Mutations at an antibody Fv interface with the UPF0102 protein BJ992_001820

The target is the UPF0102 protein BJ992_001820, from the Terrabacteria group: MAEIHELGKHGERLAVDFLTAAGLKILERNWRCDGGEIDILASEGSVLVVVEVKTRSGRSHGTAFESVTRAKFGRLRALAGKWLSTQSRWFSAIRIDVVAIERFAGEFVLRHERGVS

The starting antibody Fv: VH: DVQLQESGPSLVKPSQTLSLTCSVTGDPKNTNFWSWIRKFPGNRLEYMGYVFKSGFTGYNPSLKSRISITRDTSKNQYYLDLNSVTTEDTATYYCANPNLDYWGQGTLVTVSA VL: DIVLTQSPATLSVTPGNSVSLSCRASQSIGTSLHWYQQKSHESPRLLIKFASQLVSGIPSRFSGSGSGTDFTLSINSVETEDFGMYFCQQHLVLLYTFGGGTKLEIK

This is the structural model for those sequences.
């Protein structure tokens, strides 16, 4: 219980730290509007990058990380459009990335999938 | 420009602990994790592990019982300890940034009786 | 547990000729593969990031291709300064892994 909650906090912080080190510039964290939420908005050059963060703790049921569904991609893309409507900055494209973090046997496994849609 | 420099002993006896320091300067991005990699005499590279400034670590399973990577963020220094070394730990040891596009110049450590 | 297998282990080439080096991943890594060159007494030098993106300052005779499990580094018209070790590295999962290397040497 407490470990799962702490993994979620650490997972998001690790994702931000990893993405920043990879050269992405973080623009928003946990951005919300009436249509939903984006975990991380970032830029890589002129590309707007929407990042979905997934975290798991332990091997309680052998569950693999689930792929982001096509419906979720559609929602994330629409949310990015709404965020863009509040911005004066130009972006050449929208890209959706996934950062998956799993704590397993006392270790962290971090996966960064670029352009999943 | 970021500068990475490995330091420590060049000769260690079997069964002792190998201890190395990575000193980082010129890091305006305040990079938040660093890696240790080694190259064996046969030119094989091995990613040993990493440490985040927050203290999170990850270790190569082949080294897990012997390796410890720590940091002193006030000095911007990152430390590698490898316990119970054997001659098979003879290698050039590097520290590197997260993307592995900046590496220190490396320090050769020989494990010999 | 992503294993990278590089082939051949050694590649002999006459300067001026072109070569291709292979890296195969044990599971799909998309395009999250980097290529490094390491000459004697030097630190590894990043050549290609994300399978095909040439790093600034690297000569255009180097190129990379592939996705999924099969990746190729190509050197068009090898020059004498190109001899040395070449490594692939997966950048999908931290802890990163390296291939066993290909030694490029003069024929």

The site combines a helix face, including Leu14, Asp17, Phe18, Ala21 and Ala22, with a strand running from Glu107 to Arg114. Initially the heavy chain mainly covers the helix, while the light chain lies along the strand. Antibody residues carry the prefix H: or L: and are numbered sequentially along each chain; target residues have no prefix.

All structures and binding outcomes here are computed predictions, and none has been measured. Each candidate is built on the best design so far and compared with it, and its mutations are kept only if it improves on that design.

(1) H:Lys53 to Gly with L:Gln53 to Glu is predicted to stabilize the complex greatly. In CDR-L2, the glutamine only grazes Arg114, whereas the negatively charged glutamate forms a salt bridge with it. H:53, in CDR-H2, has no steady contact before or after, but its neighbours shift: H:Phe52 reaches Phe18 and H:Ser54 hydrogen-bonds to Asp17. H:Asn97 also bonds to the Ala21 backbone, while H:Asn32 leaves Asp17 and H:Phe33 leaves Phe18. Charge pairing and a more flexible loop may both contribute. Both mutations are carried forward.

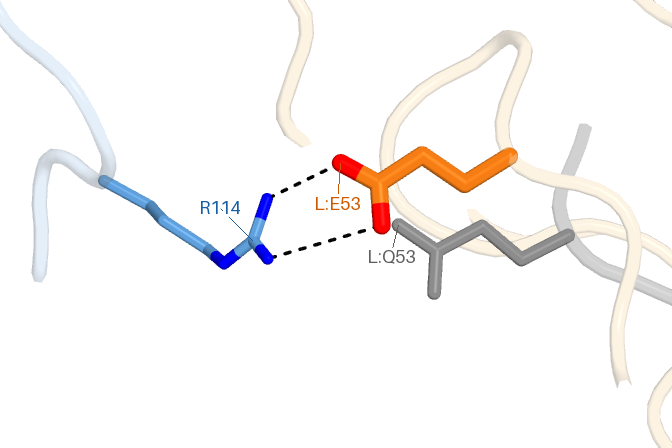
L:Gln53 to Glu beside Arg114, with the old side chain in gray, the new one in orange and the target in blue. The close-ups each come from a single predicted structure, whose polar contacts are dashed; the text follows the consensus of the predictions, so the two can differ.

(2) Combining H:Ser54 to Ala with H:Asn97 to Leu is predicted to destabilize the complex severely. No reliable pose emerges. Neither nonpolar replacement can supply the original side-chain hydrogen bond, to Asp17 or to the Ala21 backbone respectively, which may explain the loss.

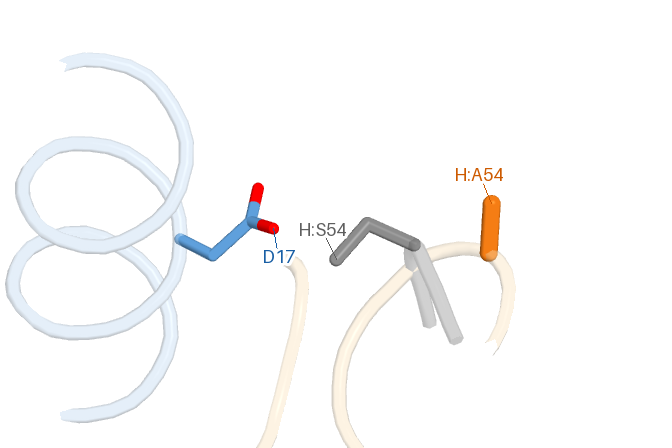
H:Ser54 to Ala near Asp17, superimposed on the earlier design's pose.

(3) L:Leu94 to Tyr and L:Tyr96 to Val, both in CDR-L3, are predicted to destabilize the complex greatly. The antibody adopts a different pose. The backbone hydrogen bond from L:94 to Leu110 disappears, and the new tyrosine merely brushes Ala105 and Gly106. L:96 exchanges a faint contact with Phe18 for packing against Phe104 and Ala105, apparently poor compensation.

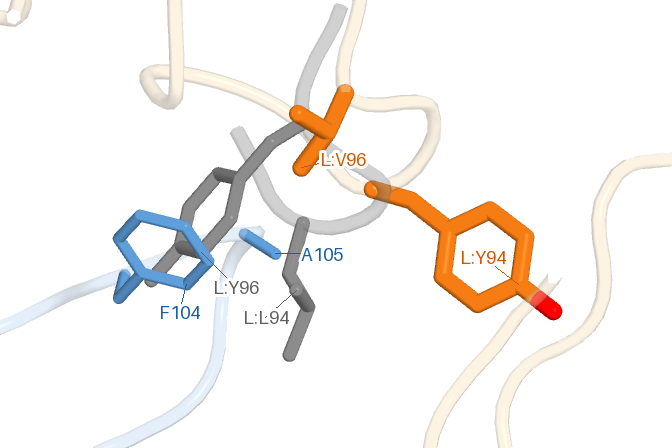
L:Leu94 to Tyr and L:Tyr96 to Val near Phe104 and Ala105, with the old binder laid onto the new pose.

(4) Together, L:Ser32 to Ala and L:Leu92 to Ala are predicted to destabilize the complex. L:92 keeps its backbone hydrogen bond with His112 but no longer rests against Arg111, presumably because alanine is too short. L:32, in CDR-L1, loses a marginal contact with His112. In CDR-H3, H:Asn97 also releases Ala21 and H:Leu100 releases Ala22.

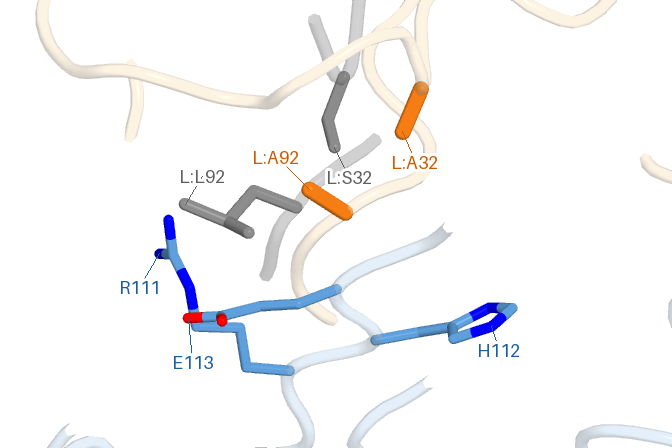
L:Leu92 to Ala and L:Ser32 to Ala, with Arg111, His112 and Glu113.

(5) A large destabilization is predicted for H:Phe56 to Leu with L:Leu94 to Lys. The phenylalanine of CDR-H2 lies against His10, Leu14 and Phe108, spanning helix and strand. Leucine offers less surface, and lysine brings a charge beside the backbone pairing with Leu110. Either could matter, but the candidate has no dependable pose to inspect.

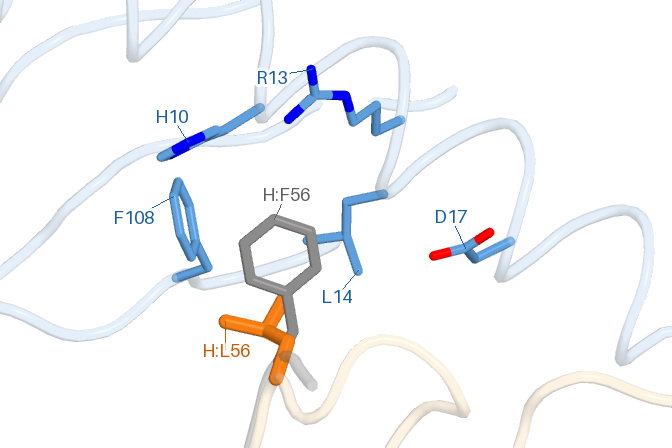
H:Phe56 to Leu near His10, Leu14 and Phe108, superimposed on the earlier design's pose.

(6) H:Phe52 to Tyr with H:Asn99 to Pro is predicted to destabilize the complex strongly. The original residues sit on the helix, H:Phe52 against Leu14, Asp17 and Phe18, and H:Asn99 against Ala22. The candidate cannot be placed with confidence. An added hydroxyl might crowd the helix face, or proline might distort CDR-H3.

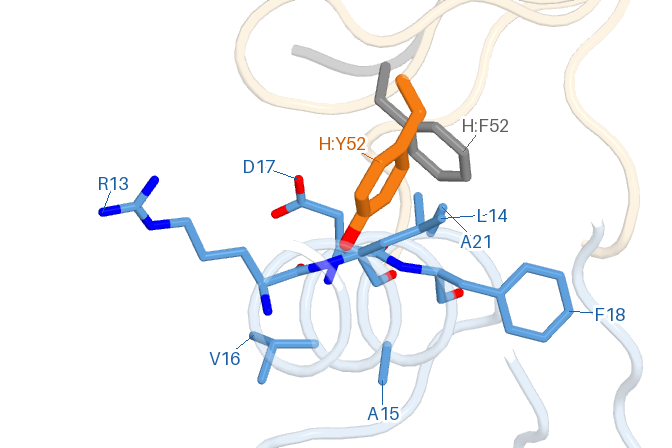
H:Phe52 to Tyr near Leu14, Asp17 and Phe18, superimposed on the earlier design's pose.

(7) Pairing H:Gly58 to Phe with L:Glu53 to Leu is predicted to destabilize the complex greatly. Leucine cannot form the salt bridge with Arg114, and a ring may not fit in CDR-H2 where glycine just reaches Glu107. With the pose uncertain, both explanations remain tentative.

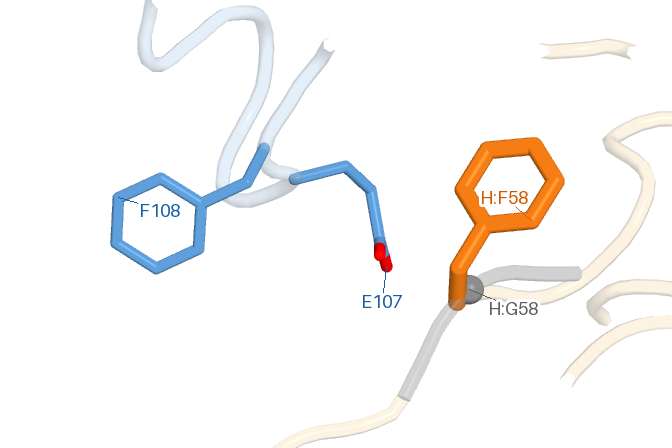
H:Gly58 to Phe near Glu107 and Phe108, superimposed on the earlier design's pose.

(8) For H:Ser54 to Pro with L:Leu94 to Trp, the prediction is a severely destabilized complex. Proline removes the hydroxyl that bonds to Asp17 and constrains the loop, while tryptophan may be too bulky beside the Leu110 backbone. No trustworthy pose is available to distinguish these effects.

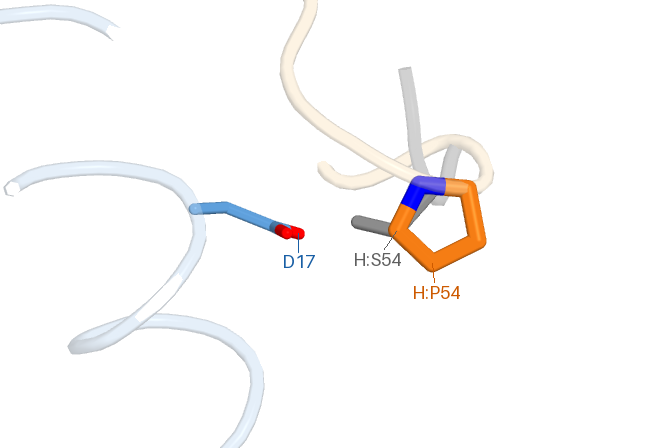
H:Ser54 to Pro near Asp17, superimposed on the earlier design's pose.

(9) H:Asn99 to Ile with L:His91 to Arg is predicted to stabilize the complex. Where asparagine packs against Ala22 alone, isoleucine also reaches Phe18, a good match for this nonpolar patch. In CDR-L3, histidine skims Phe18 and His112, and arginine skims only His112. The contacts suggest that isoleucine contributes more, although the two are not tested separately. This candidate becomes the best design so far.

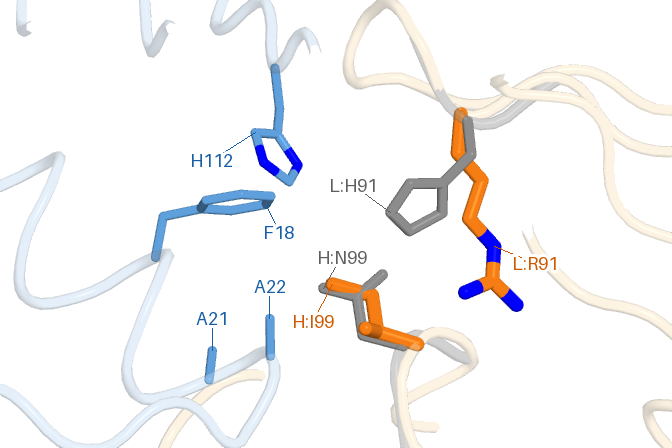
H:Asn99 to Ile and L:His91 to Arg, with Phe18, Ala21, Ala22 and His112.

(10) H:Phe52 to Val alongside L:Leu94 to Ile is predicted to destabilize the complex greatly. The smaller valine retains Leu14 but loses Asp17 and Phe18. Isoleucine preserves the backbone bond with Leu110 and adds packing against that residue. Reduced coverage of the helix is the visible cost, though a contribution from the branched isoleucine cannot be excluded.

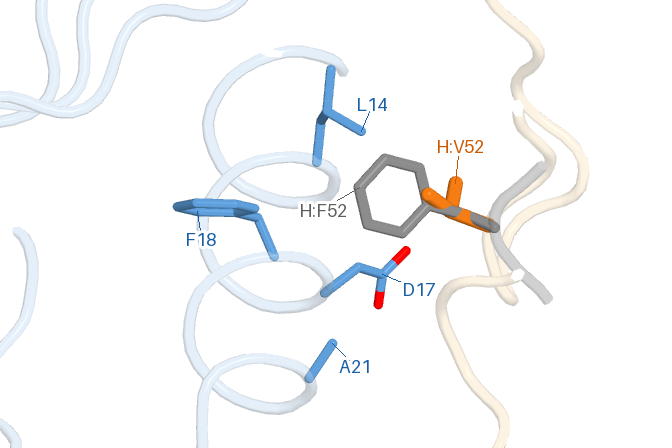
H:Phe52 to Val, with Leu14, Asp17, Phe18 and Ala21.

(11) Destabilization is predicted when H:Thr31 to Phe accompanies L:Leu92 to Ile. In CDR-H1, threonine sits against Ala21, but the larger phenylalanine finds no lasting contact. L:Ile92 keeps the Arg111 packing and His112 backbone bond and extends to Glu113, yet the pair still fares worse.

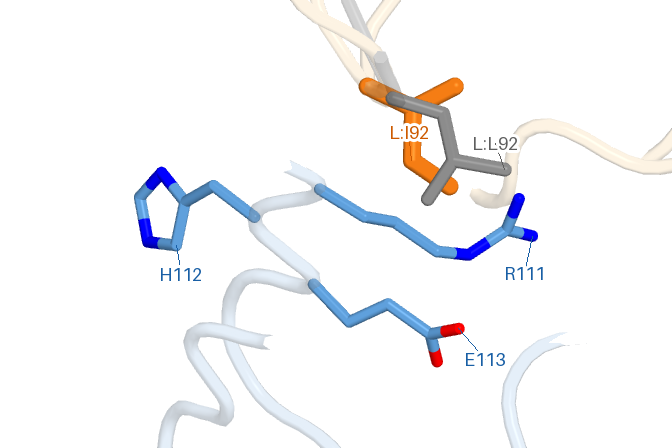
L:Leu92 to Ile, with Arg111, His112 and Glu113.

(12) H:Tyr59 to Lys with L:Leu94 to Arg is predicted to destabilize the complex severely. The tyrosine, in CDR-H2, only grazes Glu107. Lysine could in principle pair with that acid, but no credible pose results. Arginine, like lysine before it, may be ill suited to the position beside Leu110.

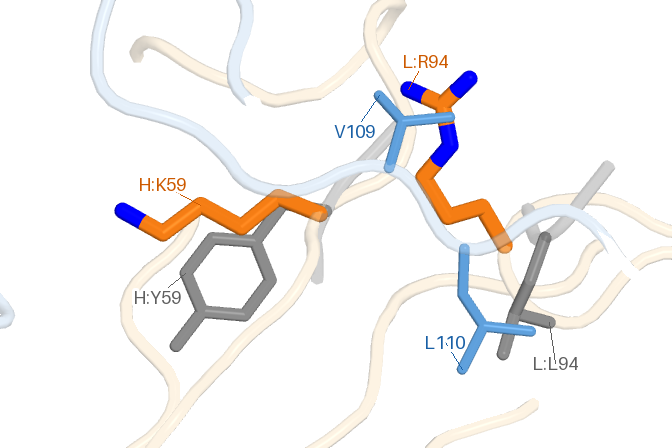
L:Leu94 to Arg and H:Tyr59 to Lys, with Val109 and Leu110, superimposed on the earlier design's pose.

(13) The reversion of L:Arg91 to His, combined with L:Leu92 to Ile, is predicted to destabilize the complex. L:91 loses its faint contact with His112, while isoleucine keeps the leucine's contacts with Arg111 and His112. These small differences do not explain the outcome. Isoleucine also appears in candidate 11, so the result does not establish the value of the arginine.

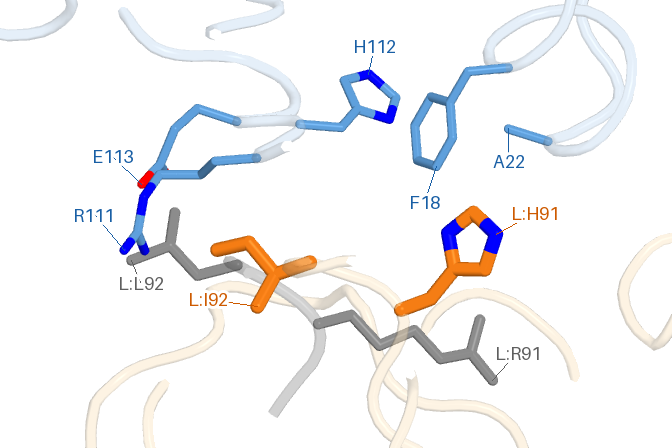
L:Leu92 to Ile and L:Arg91 to His, with Phe18, Arg111 and His112.

(14) H:Asn30 to Thr and H:Ser54 to Asn are together predicted to destabilize the complex. In CDR-H1, threonine adds a glancing contact with Ala21 to the existing one with Thr20. Asparagine hydrogen-bonds to Asp17, which the serine only brushes in the best design so far. The contacts leave the decline unexplained, and an added hydrogen bond evidently guarantees no gain.

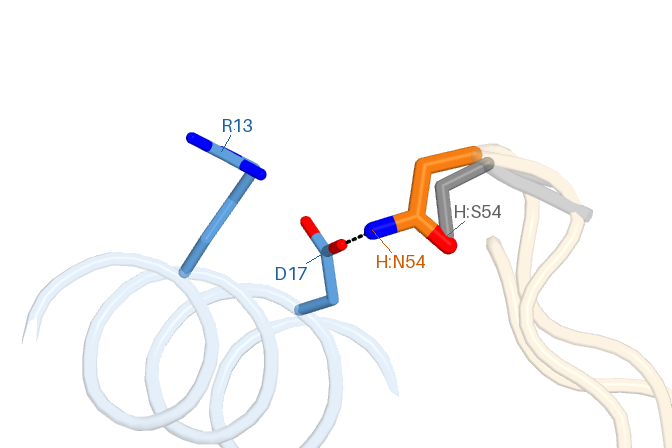
H:Ser54 to Asn, with Arg13 and Asp17.

(15) With H:Phe56 to Met and L:Glu53 to Trp, the complex is predicted to be destabilized. Methionine preserves the packing against Leu14 and Phe108. Tryptophan lies against Arg114 but cannot neutralize its charge, making the lost salt bridge a plausible cause.

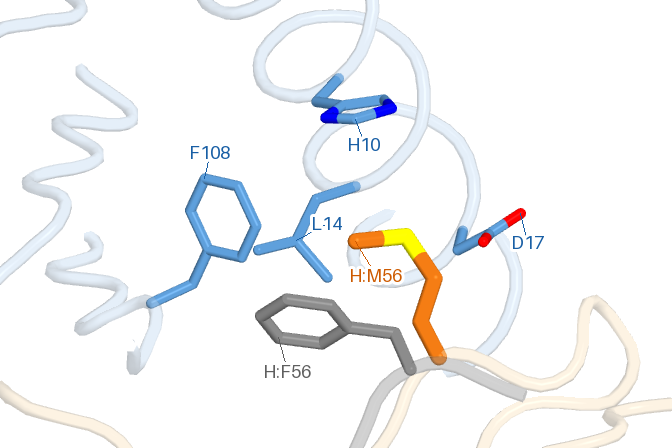
H:Phe56 to Met, with His10, Leu14, Asp17 and Phe108.

(16) H:Thr31 to Trp with L:Leu92 to Trp is predicted to destabilize the complex. L:Trp92 retains the Arg111 and His112 contacts and reaches Glu113, but H:Trp31 loses Ala21, as phenylalanine did. H:Asn30 now packs against Thr20, and H:Asn32 against Asp17 with a hydrogen bond to its backbone, while H:Ile99 loses Phe18. The added bulk may shift the heavy chain away from that nonpolar contact.

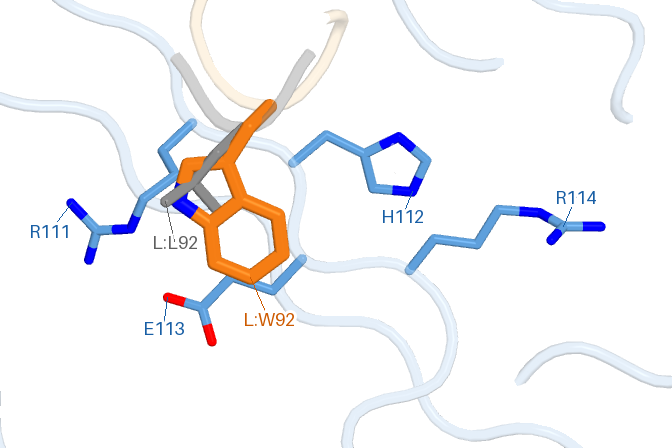
L:Leu92 to Trp, with Arg111, His112, Glu113 and Arg114.

(17) H:Tyr50 to Ile with H:Phe52 to Ser is predicted to leave the stability of the complex about unchanged. Serine barely reaches Leu14 and Asp17 and loses Phe18. However, H:Ile50 in CDR-H2 packs against Phe108, which tyrosine only skims, H:Phe33 covers Leu14 and Asp17, and H:Asn32 meets Asp17. These neighbours may compensate for the missing ring, something not seen with valine in candidate 10. Neither mutation is kept.

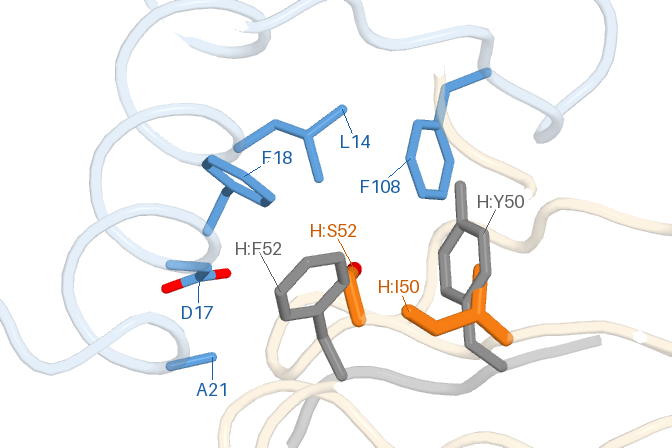
H:Phe52 to Ser and H:Tyr50 to Ile, with Leu14, Asp17, Phe18 and Phe108.

The best design overall is candidate 9, which carries H:Lys53 to Gly, H:Asn99 to Ile, L:Gln53 to Glu and L:His91 to Arg. Its complex is predicted to be far more stable than the starting one, with moderate confidence in the modelled interface.

The final sequences: VH: DVQLQESGPSLVKPSQTLSLTCSVTGDPKNTNFWSWIRKFPGNRLEYMGYVFGSGFTGYNPSLKSRISITRDTSKNQYYLDLNSVTTEDTATYYCANPILDYWGQGTLVTVSA VL: DIVLTQSPATLSVTPGNSVSLSCRASQSIGTSLHWYQQKSHESPRLLIKFASELVSGIPSRFSGSGSGTDFTLSINSVETEDFGMYFCQQRLVLLYTFGGGTKLEIK

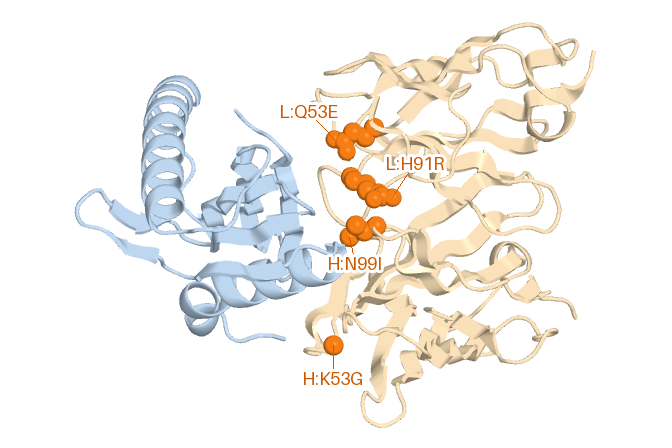
The whole final complex, with the target in pale blue, the binder in pale orange and the side chains that differ from the start as orange spheres.

Because every candidate changes two residues, preferences at single positions are inferences. On the helix, the predictions favor nonpolar coverage: H:Ile99 and H:Leu100 around Phe18 and Ala22, H:Phe33 and a compact H:Thr31 against Ala21, and H:Phe56 across Leu14 and Phe108. H:Phe52 covers Leu14, Asp17 and Phe18, and appears replaceable when neighbouring residues take over.

Along the strand, the predictions favor an acidic L:53 paired with Arg114, supported by L:Phe50. They also favor leucines at L:92 and L:94, whose backbones bond to His112 and Leu110, with L:Leu92 and L:Val93 resting on Arg111. They disfavor combinations that remove the charge at L:53, put large rings at H:31, introduce proline at H:54 or H:99, or replace either leucine, particularly L:Leu94.